Designing an antibody Fv against a YdhG-like protein

The starting design is an antibody Fv whose two variable domains, VH and VL, sit together on a YdhG-like domain-containing protein from Actinomycetes.

Target sequence: MGTVTDYLAAIDDAGRRAALTRVIDLARQVVPDAEEGMGYGMPALRHRGKPLVAVVWAAKHLSVFPFSSAVVDAVAGDLDGFSLSKGTIRFTEDRPVPDAVVARLVRLRADEIEGRR

Starting design: VH: DVQLQESGPSLVKPSQTLSLTCSVTGDSLTSGVLSWIRKFPGNRLEYMGYVDSSGETEYNPSLKSRISITRDTSKNQYYLDLNSVTTEDTATYYCANIFEGYWGQGTLVTVSA VL: DIVLTQSPATLSVTPGNSVSLSCRASQSELDFLHWYQQKSHESPRLLIKFGDDAASGIPSRFSGSGSGTDFTLSINSVETEDFGMYFCQQGGEDPQTFGGGTKLEIK

In silico complex, binder last:
């Protein structure tokens, strides 16, 4: 088991757990060799020794962290109506980040880590 | 509500092993990851490493040869061992779940002959 | 290791005035920092995560900005409860590192 797997398993609410697990599953499809670890003090998938993506739940929302302000900017046009900050994409169970957008943000972050821009 | 508490000796002699316990009470930690951080005299903080729920660890490379972080899930306790200490290891030691913002109160350990 | 240099080391302010605290990174690979507050005899408290995202329960007078090598924590209209130490932290490169801190004190 790993840091991200532990975090997801500890979520009592089945809906929250499923929503965050979906993001992580999509990320693993894009980067199959991603490893579990830490980034900025939080459980995160890692790629080539750098933080790739993390997810988190809070009382009123869920979040995806791609660890890149450029990645958030690049997908922001596909996220009209979502609450964004420099490094955070917020969503809810009834309004998830679309799968295609999740896959794209993960690919973009992986490309940054790999040096492809 | 989660509470973290460090315990162990306040004085350790050079060349000995510094051993600390972190006890977690109240609600369970949601991530199961526990980190150790120390604050030197003069307020410099240093990240030491973490242990996850499976017992897997990652350590600061500067400490890798001397540090061991372990857990006992039956006691909800986490342990820090730092071998071969010197006076430069004098610090306040914290256990923390950094991501969720839970930190212990810290315990001062002085390394002195 | 990434070195985080905080300035000034001490900042004296009259309550009601606004301040800015600086954190400079030794490398330009960072997009984000976390900011922590530590009051006397207390453990650190997360204020700002990922450069500009306030942690739960943090008053709106706290805000973060910056990227690359230069990051700022701003406190609008300082209150007496805000006095204490402030630390920045990076976790984008291993090992995670902290800044040396800025002490905010009453003028």
């Amino acid at each position: 088991m790993g840091t991200v797997t532990d975090y997801l398993a500890a979520i009592d609410d089945a809906g929250r757990r499923a929503a965050l697990t979906r993001v992580i599953d999509l990320a693993r499809q894009v980067v199959p060799d991603a490893e579990e670890g830490m980034g900025y003090g939080m459980p995160a998938l890692r790629h080539r020794g750098k933080p790739l993506v993390a997810v988190v739940w809070a009382a009123k929302h869920l979040s995806v962290f791609p660890f890149s302000s450029a990645v958030v900017d690049a997908v922001a046009g596909d996220l009209d109506g979502f609450s964004l900050s420099k490094g955070t994409i917020r969503f809810t169970e009834d309004r998830p980040v679309p799968d295609a957008v999740v896959a794209r943000l993960v690919r973009l972050r992986a490309d940054e880590i790999e040096g492809r821009r | 509500d989660v509470q973290l508490q460090e315990s162990g000796p306040s004085l350790v002699k050079p060349s000995q092993t510094l051993s600390l316990t972190c006890s977690v009470t109240g609600d369970s930690l949601t991530s199961g990851v526990l980190s150790w951080i120390r604050k030197f005299p003069g307020n410099r903080l240093e990240y030491m490493g973490y242990v996850d729920s499976s017992g897997e660890t990652e350590y600061n490379p500067s400490l890798k040869s001397r540090i061991s972080i372990t857990r006992d899930t039956s006691k909800n306790q986490y342990y820090l061992d730092l071998n071969s200490v010197t006076t430069e290891d004098t610090a306040t030691y914290y256990c923390a779940n950094i991501f969720e913002g839970y930190w212990g109160q810290g315990t001062l350990v002085t390394v002195s002959a | 290791d990434i070195v985080l240099t905080q300035s000034p080391a001490t900042l004296s302010v009259t309550p009601g005035n606004s301040v800015s605290l600086s954190c400079r990174a030794s490398q330009s690979e960072l997009d984000f920092l976390h900011w922590y507050q530590q009051k006397s005899h207390e453990s650190p408290r997360l204020l700002i995560k990922f450069g500009d995202d306030a942690a739960s329960g943090i008053p709106s007078r706290f805000s973060g900005s910056g990227s690359g090598t230069d990051f700022t924590l701003s406190i609008n209209s300082v209150e007496t409860e805000d006095f204490g130490m402030y630390f920045c932290q990076q976790g984008g490169e291993d090992p995670q590192t902290f800044g040396g801190g800025t002490k905010l004190e009453i003028k």

Numbering runs sequentially along each chain, without an antibody scheme. Binder residues carry VH or VL, and unprefixed residues are the target's. VH covers helical T3 and D6 and one side of the loop from M38 to P43. VL meets that loop at Y40 and spreads over F65, F67, K86 and R90.

Nothing here is measured in a laboratory: every structure and outcome is a computed prediction. Each round edits the baseline, the best design so far.

Round 1. Problem: VH V33 rests on T3 and M38, and VH S54 hydrogen-bonds to the M1 backbone. VL F32 lies against Y40, F67, S68, S69, K86 and G87. Does VH V33M/S54M with VL F32Y enhance predicted affinity? Solution: No, it is diminished. VH M33 additionally reaches P43, while VH M54 trades its hydrogen bond for packing. VL Y32 bonds to the F67 and S68 backbones but leaves S69. These contacts do not clearly explain the decline.

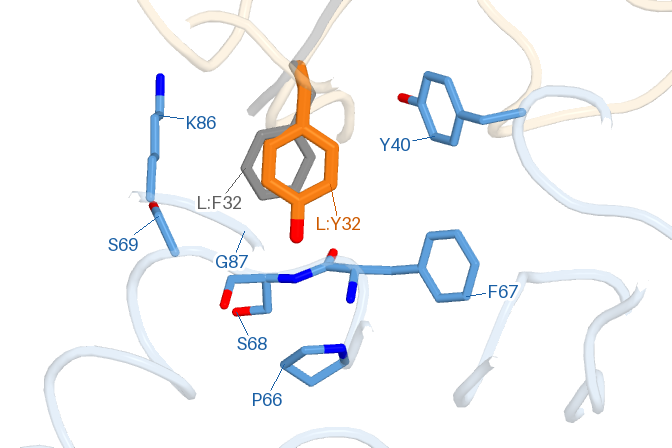
VL F32Y near Y40, F67 and S68, with the old side chain gray, the new one orange and target residues blue. In every panel, a dashed line is a polar contact in that particular model; the discussion ignores those that don't recur across predictions.

Round 2. Problem: VH F99 touches M42 and V56 and makes a backbone hydrogen bond with G41, while VL F32 covers Y40 and F67. Can you tell whether VH F99I with VL F32S improves or worsens predicted binding? Solution: It worsens it greatly, leaving no reliable pose. Removing both rings probably costs too much nonpolar contact, though their shares cannot be separated.

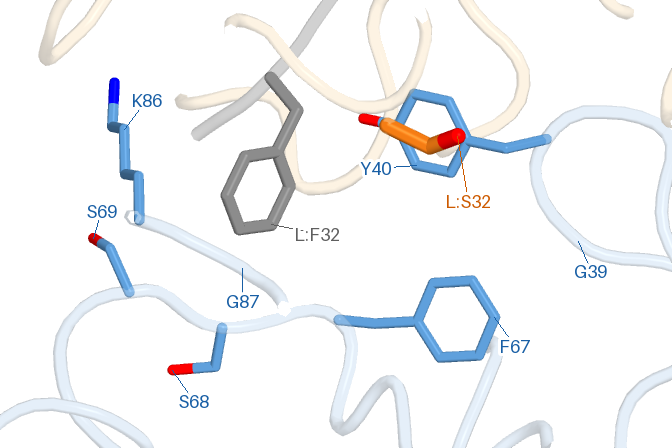
VL F32S, overlaid on the baseline pose, near Y40, F67 and K86.

Round 3. Problem: VH D52 sits near the like-charged D6, and VL G91 bonds backbone to backbone with Y40. Would VH D52P with VL G91A tighten or loosen the modelled grip? Solution: Neither, likely. VL A91 now packs against Y40, VH P52 has no lasting contact, and VH S54 bonds to G2 and D6. However, the salt bridges from VL E93 to K50 and VL D94 to R46 disappear, so gains and losses may cancel.

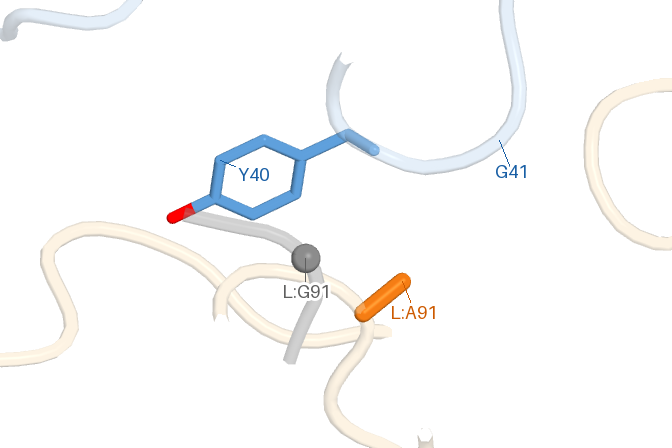
VL G91A beside Y40 and G41.

Round 4. Problem: VL G91 meets the Y40 backbone, and VL E93 pairs with K50. Does VL G91E/E93D show enhanced predicted affinity? Solution: No, it falls sharply, and the complex cannot be placed with confidence. A glutamate may be too bulky and charged for glycine's place against the loop, although the shortened acid at VL 93 could contribute.

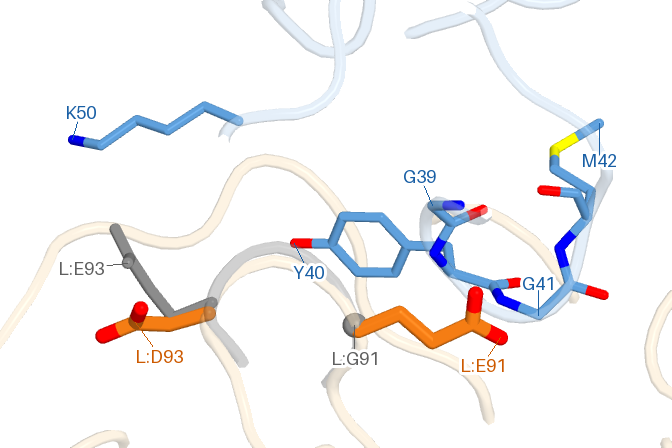
VL G91E/E93D, overlaid on the baseline pose, near Y40, G41 and K50.

Round 5. Problem: VL D52 touches K86 and bonds to its backbone, and VL G91 adjoins Y40. Is VL D52W/G91D expected to improve or worsen binding? Solution: To worsen it severely, with no dependable pose. A second acid at VL 91 suggests that charge is unwelcome there, but the large tryptophan could also be responsible.

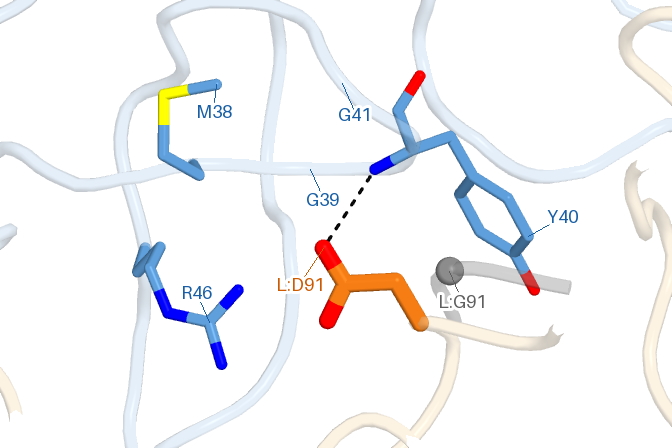
VL G91D near G39, Y40 and G41.

Round 6. Problem: VH Y50 leans on T3 and M38, and VL F32 contacts Y40 and F67. Would VH Y50F with VL F32D tighten or loosen the predicted hold? Solution: Loosen it drastically, and the placement becomes uncertain. VH 50 loses only a hydroxyl, so the likelier cause is replacing the VL ring with a charge, which is costly to bury among aromatic residues.

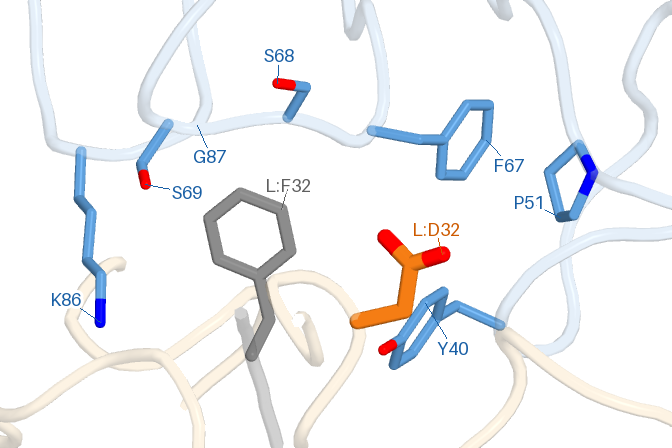
VL F32D, overlaid on the baseline pose, near Y40, F67 and G87.

Round 7. Problem: VH S53 hydrogen-bonds to D6, and VL E93 forms its salt bridge with K50. Does VH S53R with VL E93D raise computed affinity? Solution: No, it is comparable, and the baseline stays. VH R53 touches D6 without the hydrogen bonds, and VL D93 still reaches K50. Since the shorter acid is tolerated here, VL G91E becomes the stronger suspect in round 4.

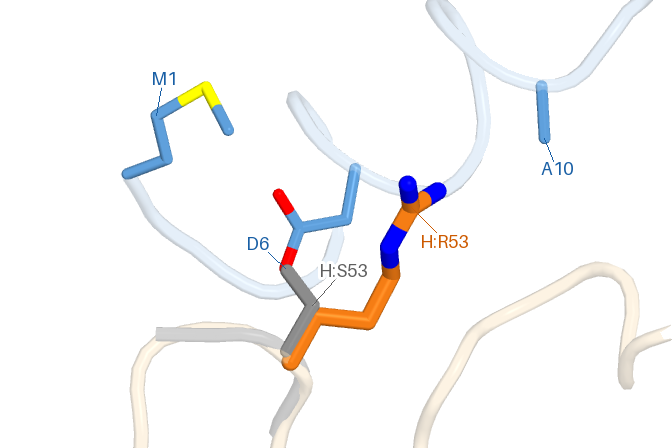
VH S53R near M1, D6 and A10.

Round 8. Problem: VL D31 bonds to S69 and K86, VL D52 to the K86 backbone, and VL D94 pairs with R46. Can you tell whether VL D31G/D52T/D94F helps or harms predicted binding? Solution: It harms it badly, and no credible pose emerges. Removing these acids together may strip away polar contacts that position VL, but no single edit can be blamed.

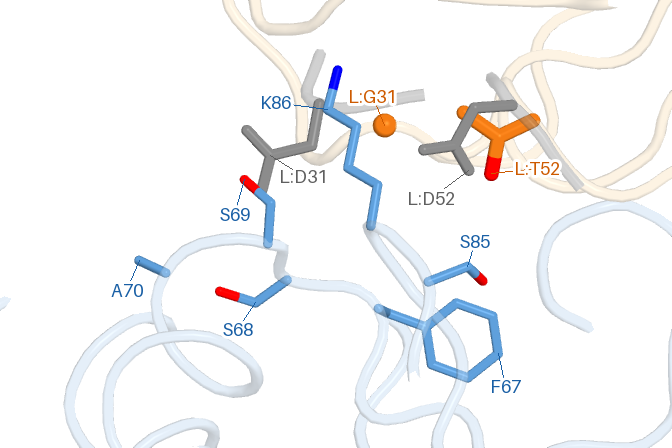
VL D31G/D52T, overlaid on the baseline pose, near S69 and K86.

Round 9. Problem: VH T30 grazes Y7 and A10, VH S53 bonds to D6, and VL F32 packs against Y40 and F67. Would VH T30S/S53D with VL F32P tighten or loosen the modelled grip? Solution: Loosen it greatly, with no trustworthy pose. Proline removes the aromatic ring and constrains the backbone, while VH D53 would bring an acid toward D6. Either could be damaging.

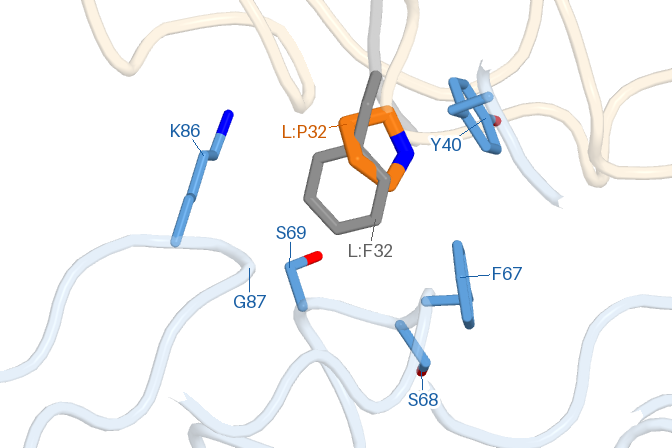
VL F32P near Y40, F67 and S68.

Round 10. Problem: VH F99 contacts G41, M42 and V56, VL D52 holds K86, and VL G91 bonds to Y40. Does VH F99L with VL D52T/G91S enhance predicted affinity? Solution: Yes, and all three edits enter the baseline. The pose shifts: VH L99 keeps only V56, VL T52 bonds to R90, and VL S91 just brushes Y40. VH D52 escapes the charge of D6 and meets M38, VH T30 reaches A10, and VL L30 gains F67, though VL D31 loses its earlier hydrogen bonds. The new seating may explain the gain better than any one edit.

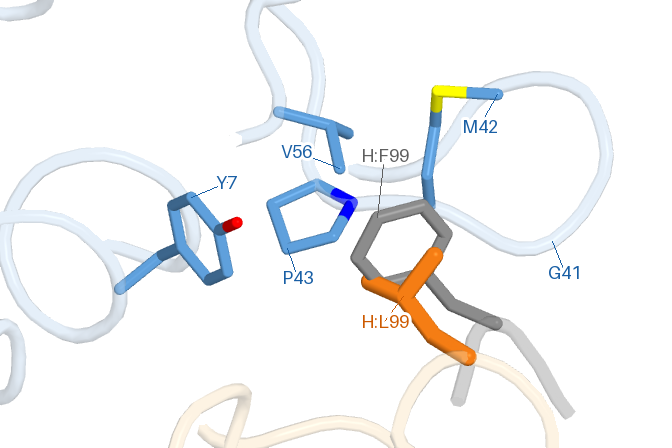
VH F99L near M42, P43 and V56.

Round 11. Problem: VH S31 touches P43, and VH L99 touches V56. Does VH S31K/L99F improve or worsen computed binding? Solution: It improves it, and both edits carry forward. VH K31 lies against D6, a plausible neighbor for a positive charge, although no salt bridge appears. The restored VH F99 spans Y7, M42, P43 and V56, while VH T30 leaves A10. The ring probably fills this nonpolar patch better than leucine, but the lysine may share the credit.

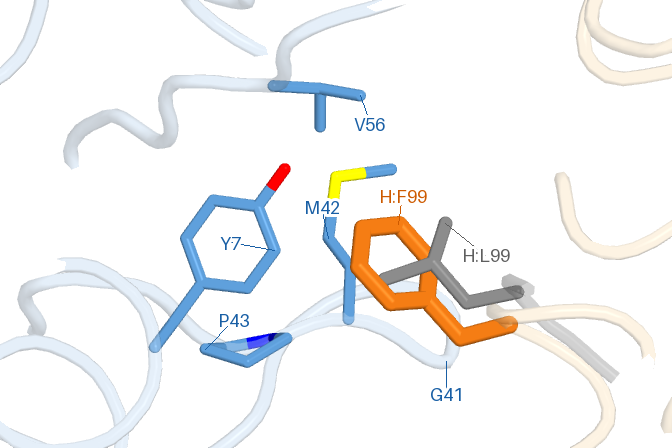
VH L99F near Y7, M42, P43 and V56.

Round 12. Problem: VH D52 rests on M38. VL D31 now touches S85 and K86 and bonds to the K86 backbone. Would VH D52L with VL D31S tighten or loosen the predicted hold? Solution: Loosen it substantially, leaving the pose unresolved. Leucine looks reasonable beside methionine, so losing the acid next to K86 is a plausible cause, though it is not tested alone.

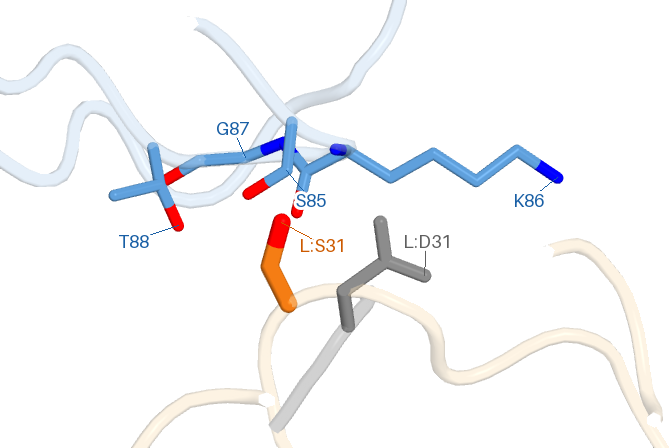
VL D31S, overlaid on the baseline pose, near S85 and K86.

Round 13. Problem: VH E56 has no persistent contact, VL L30 nestles against Y40, F67, S68 and G87, and VL D31 adjoins K86. Does VH E56K with VL L30M/D31T enhance modelled affinity? Solution: No, it drops steeply, without a reliable pose. Disturbing two neighboring VL contacts probably matters more than reversing a charge that does not engage the target.

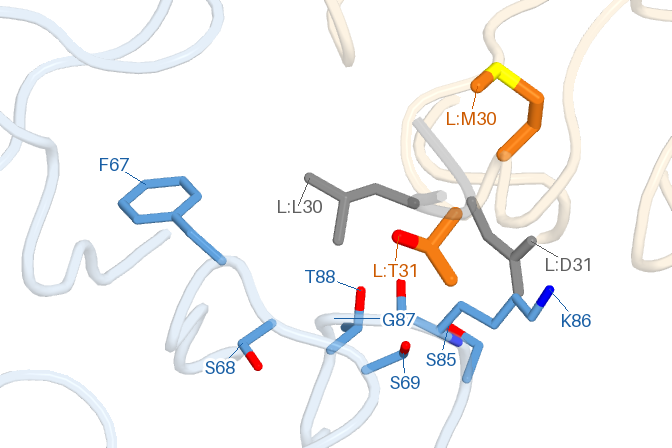
VL L30M/D31T, overlaid on the baseline pose, near F67, S68 and K86.

Round 14. Problem: VH K31 lies against D6, and VL L30 sits between Y40 and F67. Can you tell whether VH K31D with VL L30W improves or worsens predicted binding? Solution: It worsens it heavily, and no convincing placement remains. Aspartate could repel D6, and tryptophan may overfill the space that leucine occupies.

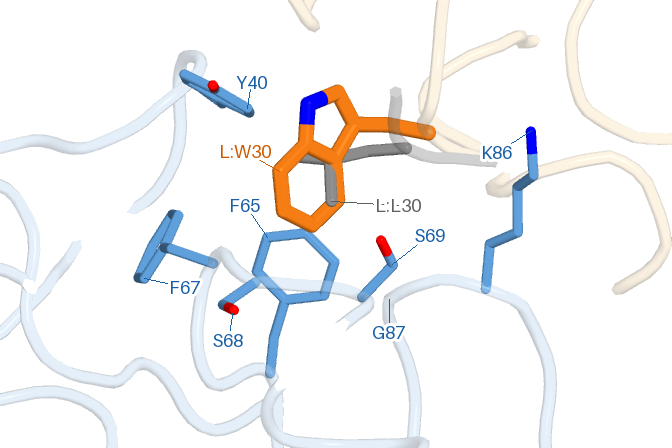
VL L30W near Y40, F65 and F67.

Round 15. Problem: VH K31 contacts D6, VL E29 skims K86, and VL L30 packs against Y40, F67, S68 and G87. Would VH K31R with VL E29V/L30M tighten or loosen the computed grip? Solution: Loosen it greatly. Neither VH R31 nor VL V29 holds a contact, and VL M30 loses Y40. VL D31 leaves K86 to bond with S85, G87 and T88. Similar side chains apparently do not preserve the fit, and the new hydrogen bonds fail to compensate.

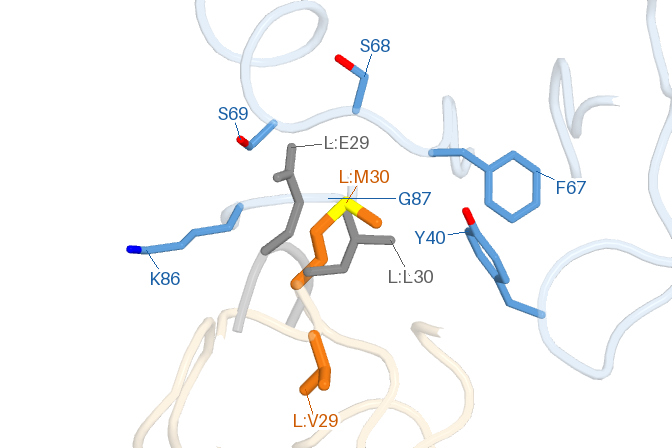
VL E29V/L30M near Y40, F67 and K86.

Round 16. Problem: VH Y50 touches M38, VL S56 has no stable contact, and VL G92 barely reaches Y40. Does VH Y50I with VL S56A/G92L enhance predicted affinity? Solution: No, it is diminished. VH I50 keeps M38, VL A56 grazes A59, and VL L92 packs against Y40. VH S53 gains T3 and VH E58 gains M38, but VH D27 approaches the like-charged D12. That repulsion or the lost ring may outweigh the added contacts.

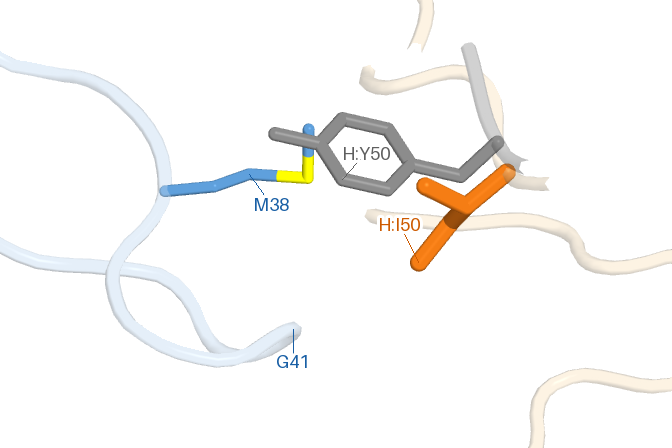
VH Y50I near M38 and G41.

Round 17. Problem: VH V33 rests on M38, and VL P95 makes no lasting target contact. Is VH V33T with VL P95G expected to improve or worsen binding? Solution: To improve it, and both edits are kept. VH T33, shaped much like valine, retains M38, and VL G95 stays off the target. VL S91 now bonds to the Y40 backbone and, with VL E93, packs against that residue, while VL D31 leaves S85. Replacing proline may let the VL loop settle onto Y40, though the edits are not separated.

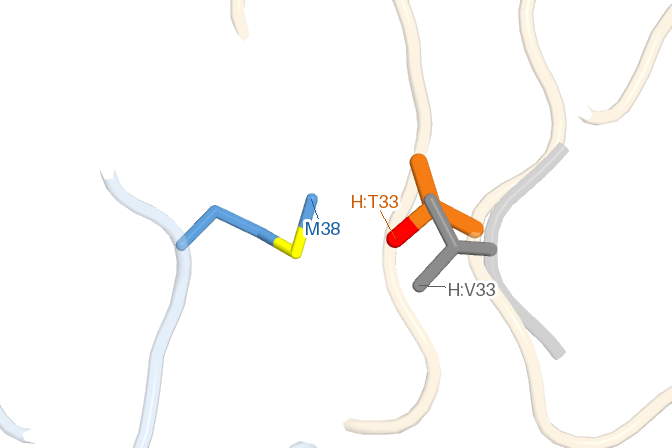
VH V33T beside M38.

The round 17 design is the overall best, with a confidently modelled interface and far better predicted binding than the start. It carries VH S31K/V33T and VL D52T/G91S/P95G.

Final design: VH: DVQLQESGPSLVKPSQTLSLTCSVTGDSLTKGTLSWIRKFPGNRLEYMGYVDSSGETEYNPSLKSRISITRDTSKNQYYLDLNSVTTEDTATYYCANIFEGYWGQGTLVTVSA VL: DIVLTQSPATLSVTPGNSVSLSCRASQSELDFLHWYQQKSHESPRLLIKFGTDAASGIPSRFSGSGSGTDFTLSINSVETEDFGMYFCQQSGEDGQTFGGGTKLEIK

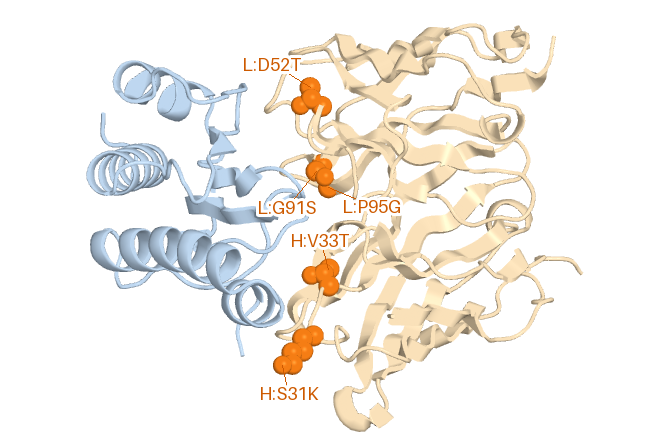
The final complex, with the target pale blue, the binder pale orange and side chains that differ from the start as orange spheres.

The predictions favor a binder that encloses the target's M38 to P43 loop with nonpolar side chains. Phenylalanine at VH 99 covers Y7, M42, P43 and V56. Phenylalanines at VL 32 and VL 50 cover M42 and F65, and VL F32 joins VL L30 against Y40 and F67. A small, uncharged residue suits VL 91, where serine can bond to the Y40 backbone, and glycine at VL 95 may help it get there. VH T33, VH Y50 and VH D52 rest on M38.

Around this core, the predictions favor polar partners: VH K31 and VH S53 at D6, VL S28 and VL D31 at K86, and VL D53 at H61 and R90. They argue against acids at VL 91, against replacing VL L30, VL D31 or VL F32, and against adding acids near D6. Because every round combines edits, these preferences are inferences, and extra contacts alone do not reliably improve predicted binding.